# A nanobody against a DUF4258 domain: matching a greasy helix, an aromatic loop and two charges

The target is a DUF4258 domain-containing protein from Bacillota, and the binder is a 126-residue nanobody. Residue numbers run sequentially along each chain as shown.

Target sequence: MSAKVIKAFRKRIEENVKKLFKEGSVKWDPHALAELDNDDITTEEVKAAIDSIELIELYWTHGYYSPKCLLYISIPGKPHTHIVTILSDTHVYVKTGYIVSDAKKFKSDGKTRVKDFEK

Starting binder sequence: QVQLVESGGGSVQAGGSLRLSCAASGNVSSVFAVGWFRQAPGKEREGVAALIPFVFERYYADSVKGRFTVSLDNAKNTVYLQMNSLKPEDTALYYCAASLNYDTSRVLSPDNYAYWGQGTQVTVSA

Backbone model:
């Protein structure tokens, strides 16, 4: 899938995630709940901040149609936060969520991957 | 290369329902669109429905809107066509197909698709 195609659909993905969150059509993976809880982030805080999401990356596991979406989210009172979702037509599935802490992987904005964008 | 296998065809009376399945294998993550097509005897193959998986956008021929629904089970790499309120004119050999081309204006055009299943027969009696 070319980078041009992914950029062309960025806004649609963000809008679909926001819409499904606002409709309450969210399913939380138990792993995501545990990781968010470890970082003192509630699902209500994520929901309340959903309009702040920005799509950072799309990544496919070999043999699957739908990618995982890496989303930046700005939660008031928390450091830069990521959530990882899988989008469907009826629900957004939150697979994981965490405070961005690895400066080797992401720049200080919490959105720009270090070095992987040069490849 | 993507391999596609259809199933779920059969005979049903008008007003009935069938669900077709299209199981995919191979380099599935390269697929931009999955389409359902049909061909009645003596007619050209025509687009019925399509799905762009990574944004879950759906497209339908006018003749099937409101009656047919395309969906995806990503865990099984299977796209479904739920066919409700079937009519005799829906009788055809149904194919699923995969396209690597990102042109959304052509998602119901057979010429846009490189990989095809073997087809499954749907027969609707009056």
């Amino acid at each position: 899938m070319s980078a041009k195609v992914i950029k062309a659909f960025r806004k649609r993905i963000e809008e679909n995630v926001k819409k499904l969150f606002k409709e309450g059509s969210v399913k939380w993976d138990p792993h995501a709940l545990a990781e968010l809880d470890n970082d003192d982030i509630t699902t209500e805080e994520v929901k309340a901040a959903i309009d702040s999401i920005e799509l950072i990356e799309l990544y496919w596991t070999h043999g699957y149609y739908s990618p995982k979406c890496l989303l930046y989210i700005s939660i008031p009172g928390k450091p830069h936060t990521h959530i990882v979702t899988i989008l469907s037509d009826t629900h957004v599935y939150v697979k994981t969520g965490y405070i961005v802490s690895d400066a080797k992987k992401f720049k200080s904005d919490g959105k720009t991957r270090v070095k992987d964008f040069e490849k | 290369q993507v391999q596609l296998v259809e199933s779920g065809g059969g005979s049903v009376q008008a007003g009935g329902s069938l669900r077709l399945s299209c199981a995919a294998s191979g380099n599935v993550s390269s697929v931009f669109a999955v389409g359902w097509f049909r061909q009645a005897p003596g007619k050209e193959r025509e687009g019925v429905a399509a799905l762009i998986p990574f944004v879950f956008e759906r497209y339908y021929a006018d003749s099937v809107k409101g009656r047919f629904t395309v969906s995806l089970d990503n865990a099984k790499n299977t796209v479904y066509l739920q066919m409700n309120s079937l009519k005799p004119e829906d009788t055809a050999l149904y194919y699923c197909a995969a396209s690597l081309n990102y042109d959304t204006s052509r998602v119901l055009s057979p010429d846009n698709y490189a990989y095809w299943g073997q087809g499954t027969q749907v027969t609707v009696s009056a």

The site poses a mixed chemical problem. One helix of the target offers a hydrophobic stripe, V5, F9 and I13, interrupted by the positive charge of R12 and followed by the polar N16. Beside it lie M1 and S2 at the chain's start, and a loop running from W60 through G63, Y64 and Y65 to P67. A strand edge, L87 and S88, leads to the negative charge of D89. A binder has to bury the greasy parts without stranding polar groups, and has to answer two opposite charges.

In the starting design, CDR2 covered the helix and strand. F54 sat among M1, V5, F9, I13, W60 and P67, while E57 and R58 paired with R12 and D89. CDR1 and several framework residues lay against Y65 and its loop. CDR3 contributed only Y102, against V5.

The structures and the outcomes below are all computed: each verdict condenses a prediction model's opinion of the interface, and none was measured at the bench.

## 1. E57→D + Y102→W

It was through E57→D + Y102→W that the binder was modified, and its predicted affinity for the target held steady. The reference therefore stayed as it was.

In the reference, E57 of CDR2 both lay against target R12 and formed a salt bridge with it. D57 kept the salt bridge but lost the packing, as might be expected of a shorter acid. In CDR3, Y102 had rested on target V5; W102 made only slight contact with F9 instead. The larger aromatic ring brought no visible gain in contact. Since the two mutations were made together, their separate effects, which could have offset each other, remain unknown.

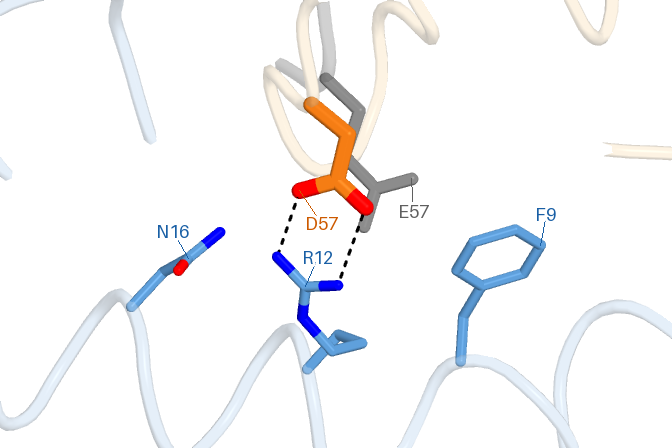
E57→D near target residues F9, R12 and N16, with the old side chain in gray, the new one in orange and the target's residues in blue. Only one of the repeated predictions is pictured each time, with dashes for its possible hydrogen bonds; some don't hold up in repeat predictions, and the text doesn't count them.

## 2. V28→A + F32→L

Under V28→A + F32→L, predicted affinity for the target went down. The reference was retained.

Both positions belong to CDR1. V28 had been in contact with target G63, Y64 and Y65, and F32 with F9 on the helix. The model could not place the variant reliably, so there are no new contacts to compare. Both replacements shrink or remove hydrophobic surface, and a plausible inference is that CDR1 lost some of its grip on the loop and helix. The pair cannot be divided into individual contributions.

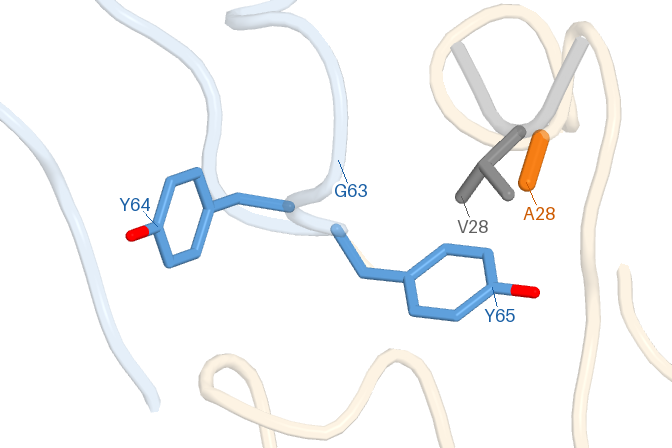
V28→A beside target residues G63, Y64 and Y65.

## 3. Y102→E

The Y102→E variant was expected to show stronger binding than the reference, and it became the new reference.

Y102, in CDR3, had touched only target V5. E102 kept that contact, added one with M1, and formed side-chain hydrogen bonds to S2, including one to its backbone. This was a single mutation, so the predicted gain belongs to it. The likely reason is polarity: near the start of the target chain, an acid found hydrogen-bonding partners that the tyrosine had not used.

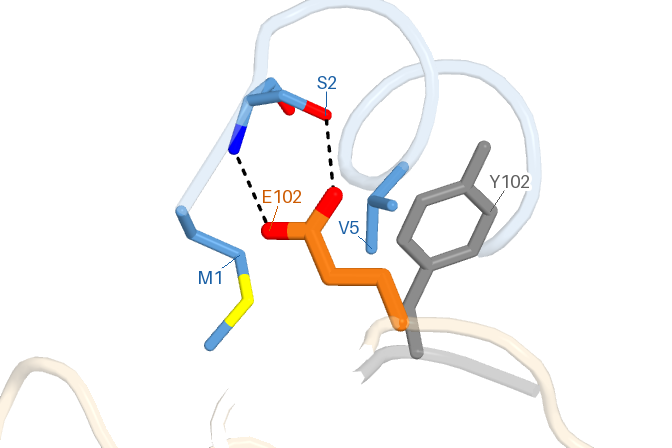
Y102→E near target residues M1, S2 and V5.

## 4. S29→L

If you made S29→L in this binder, predicted binding to the target went down, and by a large margin. The mutation was not carried forward.

S29 is a CDR1 residue that had rested against target W60. With leucine there, the model gave no dependable arrangement of the complex, so the new contacts are unknown. Because nothing else changed, the predicted loss can be assigned to this position. Leucine is bulkier than serine, and the inference is that there was little room for it beside the W60 loop.

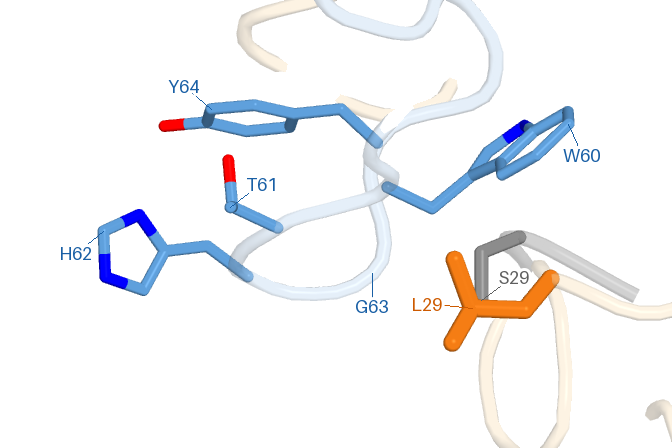
S29→L near target residues W60, T61, H62, G63 and Y64.

## 5. P53→T + F56→Y

If P53→T + F56→Y were made, binding of this binder to the target would probably be improved. The variant replaced the reference.

Both residues are in CDR2. Position 53 lay against target Y65 before and after the change. At position 56, phenylalanine had covered L87, S88 and D89. Tyrosine held all three contacts and added side-chain hydrogen bonds to S66 and to the backbone of L87. The new hydroxyl is the probable source of the gain, since it adds polar bonds while the aromatic ring stays in use. P53→T was never separated from it, however, so its share is open.

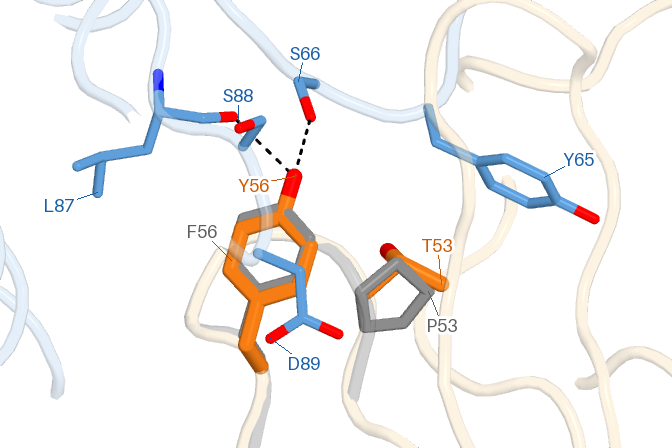
F56→Y and P53→T near target residues Y65, S66, L87, S88 and D89.

## 6. E57→L + R58→K

Scored the E57→L + R58→K variant; predicted verdict: beneficial. Both mutations entered the reference.

E57 had packed against target R12 and paired with its charge. L57 gave up the salt bridge but kept the packing. K58 preserved the salt bridge that R58 had made with D89, as one positive side chain replacing another can. Nearby, framework N74 exchanged a hydrogen bond to the S66 side chain for bonds to the backbone of Y65 and S66. The inference is that hydrophobic contact with the carbon chain of R12 can make up for the lost charge pair. Which mutation brought the predicted gain was not isolated.

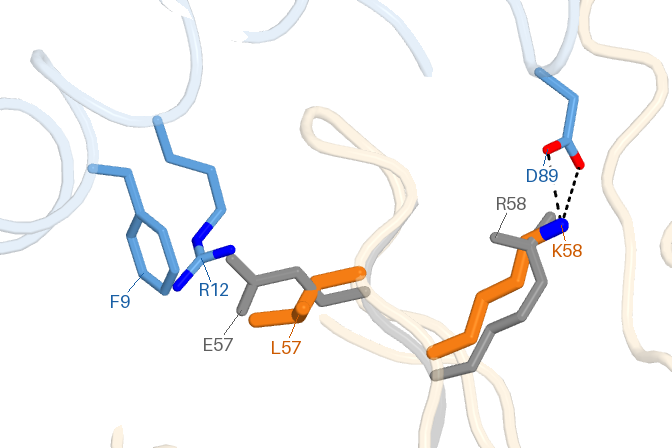
E57→L and R58→K near target residues F9, R12 and D89.

## 7. F32→L + V34→F

It was through F32→L + V34→F that the binder was modified, and its predicted affinity for the target fell steeply. The reference did not change.

By this stage F32 reached target M1, V5 and F9, and V34 lay against Y65. The variant had no trustworthy modelled pose, so the fate of those contacts is unknown. One mutation removed an aromatic ring from the helix contact and the other put a bulkier side chain opposite Y65. Either change in size could have disturbed CDR1, and this variant does not say which mattered.

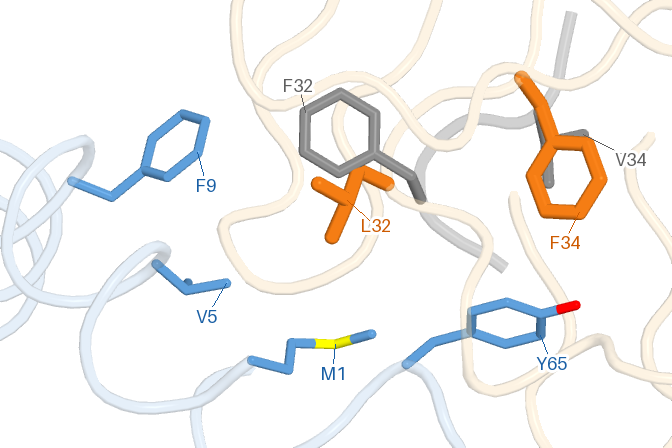
F32→L and V34→F near target residues M1, V5, F9 and Y65.

## 8. S29→L + V55→Y

Under S29→L + V55→Y, predicted affinity for the target went down by a large margin. The reference was kept.

S29 sat loosely near M1 and the W60 to Y64 stretch of the target. V55, in CDR2, lay against F9, R12 and I13, and its backbone hydrogen-bonded to N16. No reliable pose emerged for the variant. S29→L had already been predicted to be very harmful by itself, which is enough to account for this result. Tyrosine is much larger than valine, but its own effect cannot be read here.

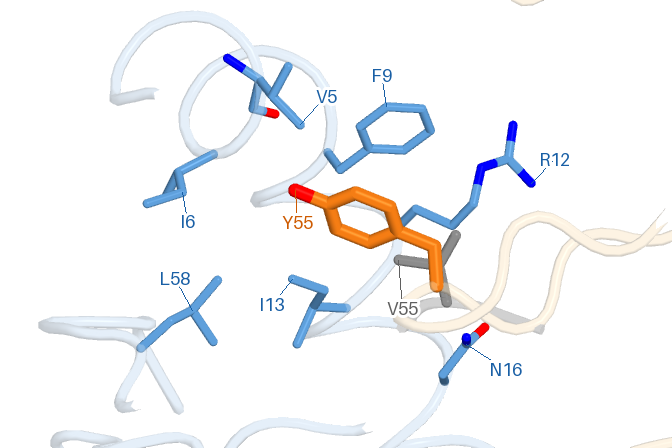
V55→Y, laid onto the earlier design's pose, near target residues V5, I6, F9, R12, I13, N16 and L58.

## 9. G26→P + L57→K

The G26→P + L57→K variant was expected to show much weaker binding than the reference, which stood unchanged.

G26 is at the start of CDR1 and had only a light touch on target H62 and G63. L57 packed against R12. The model offered no pose it could support. Lysine at 57 would bring a positive charge towards the positive R12, so repulsion is a reasonable inference. Proline at 26 could also have restricted the loop, and the two effects were not separated.

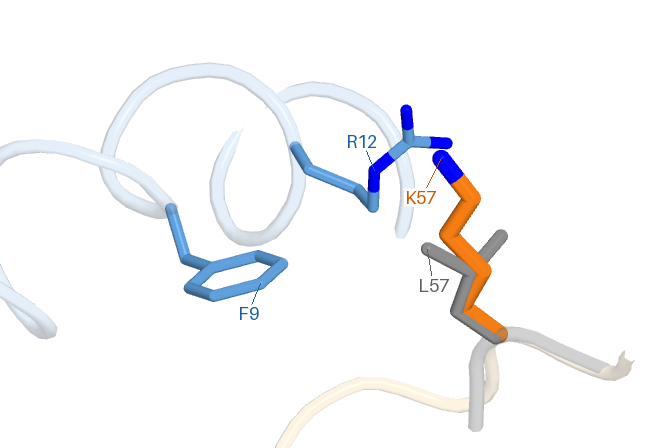
L57→K, laid onto the earlier design's pose, near target residues F9 and R12.

## 10. F32→Q

If you made F32→Q in this binder, predicted binding to the target went down. The reference kept its phenylalanine.

F32 had covered target M1, V5 and F9; Q32 retained only M1. The change spread beyond CDR1: F54 lost its contacts with M1 and I13, and E102 lost its hydrogen bond to the backbone of S2, while N74 gained contact with Y64. As a single mutation, this ties the predicted loss to position 32. A polar amide is a poor match for the hydrophobic side chains of V5 and F9, which probably explains it.

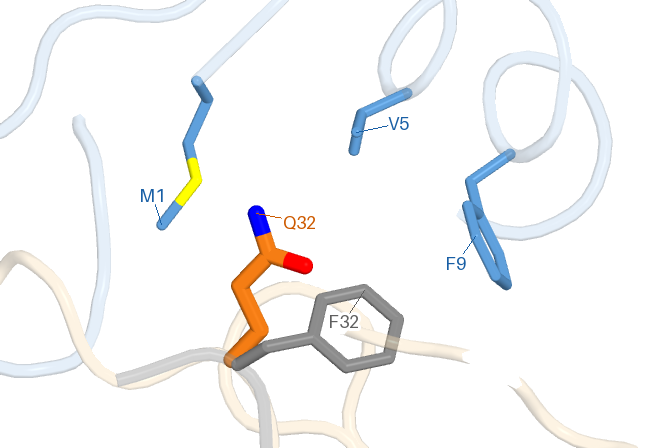
F32→Q near target residues M1, V5 and F9.

## 11. V28→L + V55→T

If V28→L + V55→T were made, binding of this binder to the target would probably be severely compromised. Neither mutation was adopted.

V28 had lain against target G63, Y64 and Y65, and V55 against F9, R12 and I13, with its backbone bonded to N16. No confident placement was available for the variant. Threonine is close to valine in size but more polar, which may suit the hydrophobic F9 and I13 less well. Leucine at 28 was larger than the valine it replaced, and the loss cannot be apportioned.

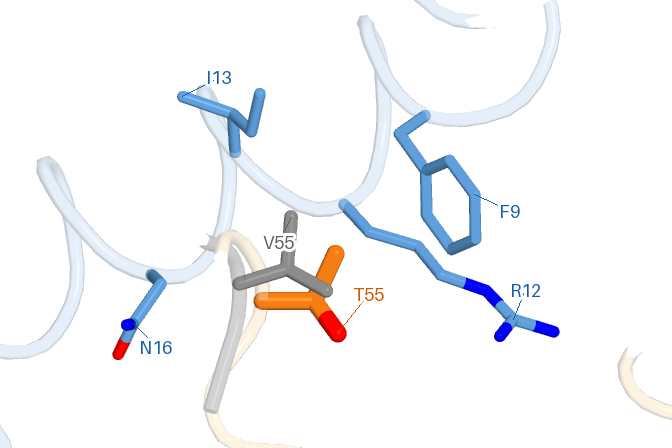
V55→T near target residues F9, R12, I13 and N16.

## 12. S30→D + F54→E

Scored the S30→D + F54→E variant; predicted verdict: strongly detrimental. The reference remained in place.

S30, in CDR1, had only grazed target M1. F54 was surrounded by M1, V5, F9, I13, W60 and P67. The model could not settle on a pose for the variant. Putting a negative charge among those mostly hydrophobic side chains is the likelier problem, though S30→D was not tested apart from it.

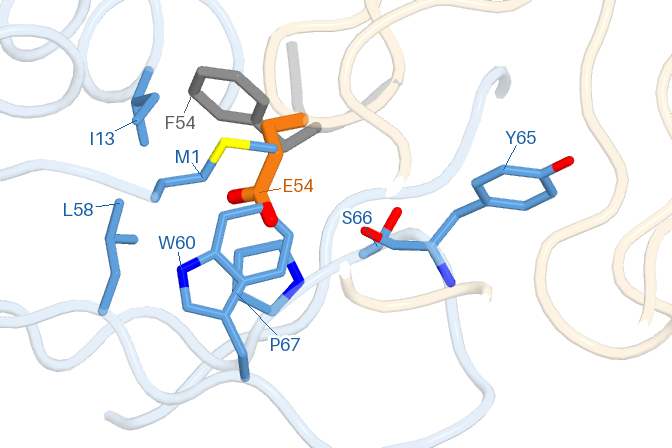
F54→E, laid onto the earlier design's pose, near target residues M1, I13, L58, W60, Y65, S66 and P67.

## 13. F54→Y

It was through F54→Y that the binder was modified, and its predicted affinity for the target fell sharply. F54 stayed in the reference.

Y54 kept every target contact that F54 had made and added L58. Elsewhere, V28 lost its contacts with G63 and Y64. That list does not explain so large a drop. One possibility is that the added hydroxyl was buried among hydrophobic side chains, with no hydrogen bond seen to repay it.

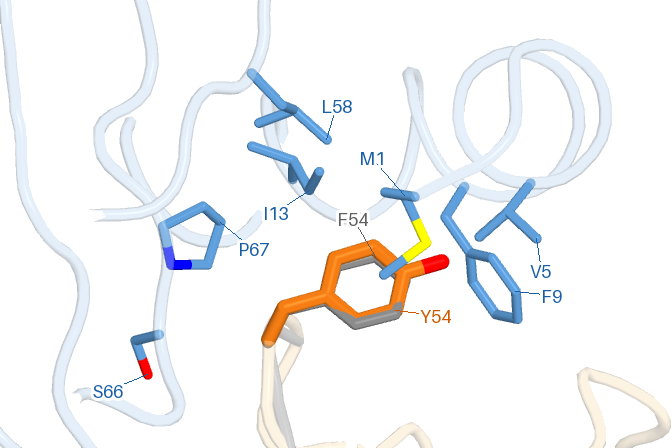
F54→Y near target residues M1, V5, F9, I13, L58, S66 and P67.

## 14. T53→P + E102→K

Under T53→P + E102→K, predicted affinity for the target went down by a large margin. The reference was unchanged.

P53 still lay against target Y65, as T53 had. K102 kept V5 and gained M1, but both of E102's hydrogen bonds to S2 were gone. F32 also lost M1 and V5, while F54, N74 and V79 each picked up a contact. The lost polar bonds at S2 offer a plausible reason, although the proline was changed at the same time.

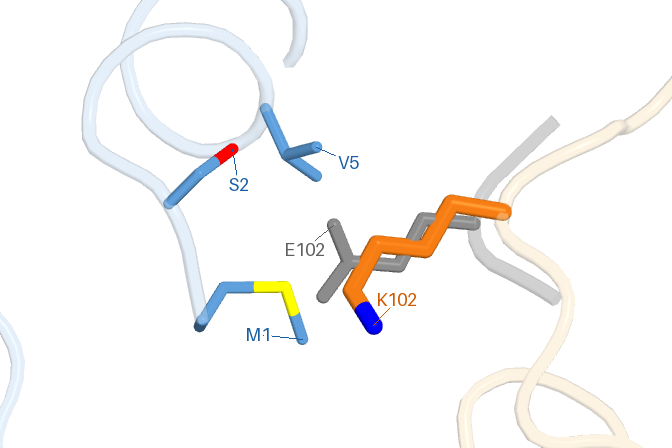
E102→K near target residues M1, S2 and V5.

## 15. V34→P

The V34→P variant was expected to show binding on par with the reference, so the reference was not replaced.

V34 had packed against target Y65, and P34 did too. N74 gained contact with Y64 and V79 with Y65, while F32 lost V5. Proline is also compact and nonpolar, which may be why the swap was tolerated.

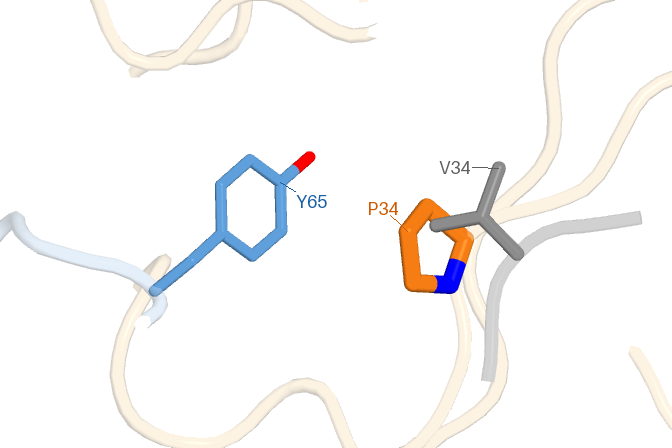
V34→P beside target residue Y65.

## The best design

The overall best was the reference formed by Y102→E, P53→T + F56→Y and E57→L + R58→K. It was predicted to bind far better than the starting design, with a confidently modelled interface.

Final binder sequence: QVQLVESGGGSVQAGGSLRLSCAASGNVSSVFAVGWFRQAPGKEREGVAALITFVYLKYYADSVKGRFTVSLDNAKNTVYLQMNSLKPEDTALYYCAASLNEDTSRVLSPDNYAYWGQGTQVTVSA

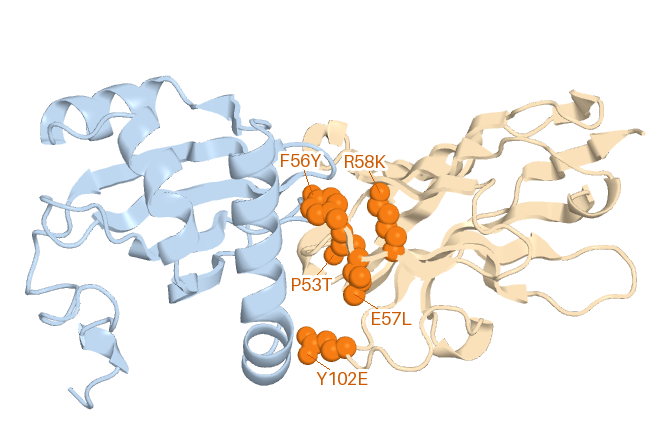
The whole final complex, with the target in pale blue, the binder in pale orange and the side chains that differ from the start as orange spheres.

## What this target wants from a binder

The predictions favor a phenylalanine at 54, set among M1, V5, F9, I13, W60 and P67. Tyrosine alone was costly there, and glutamate failed in a pair. They also favor phenylalanine at 32 against the helix: glutamine alone weakened the prediction, and leucine appeared only in losing pairs.

At 56, an aromatic ring with a hydroxyl suits the L87 to D89 edge and S66, with the caveat that P53→T came along. At 102, an acid that can bond to S2 is favored. At 58, a positive charge answers D89. At 57, leucine against R12 did well alongside R58→K, and an acid was workable; lysine is best avoided, though it was tried only with G26→P.

Position 29 should stay small. Valine is the safer choice at 28 and 55, where every replacement came in a losing pair. Position 34 accepts valine or proline against Y65. Above all, the predictions warn against putting polar or charged groups into the hydrophobic pocket around F54.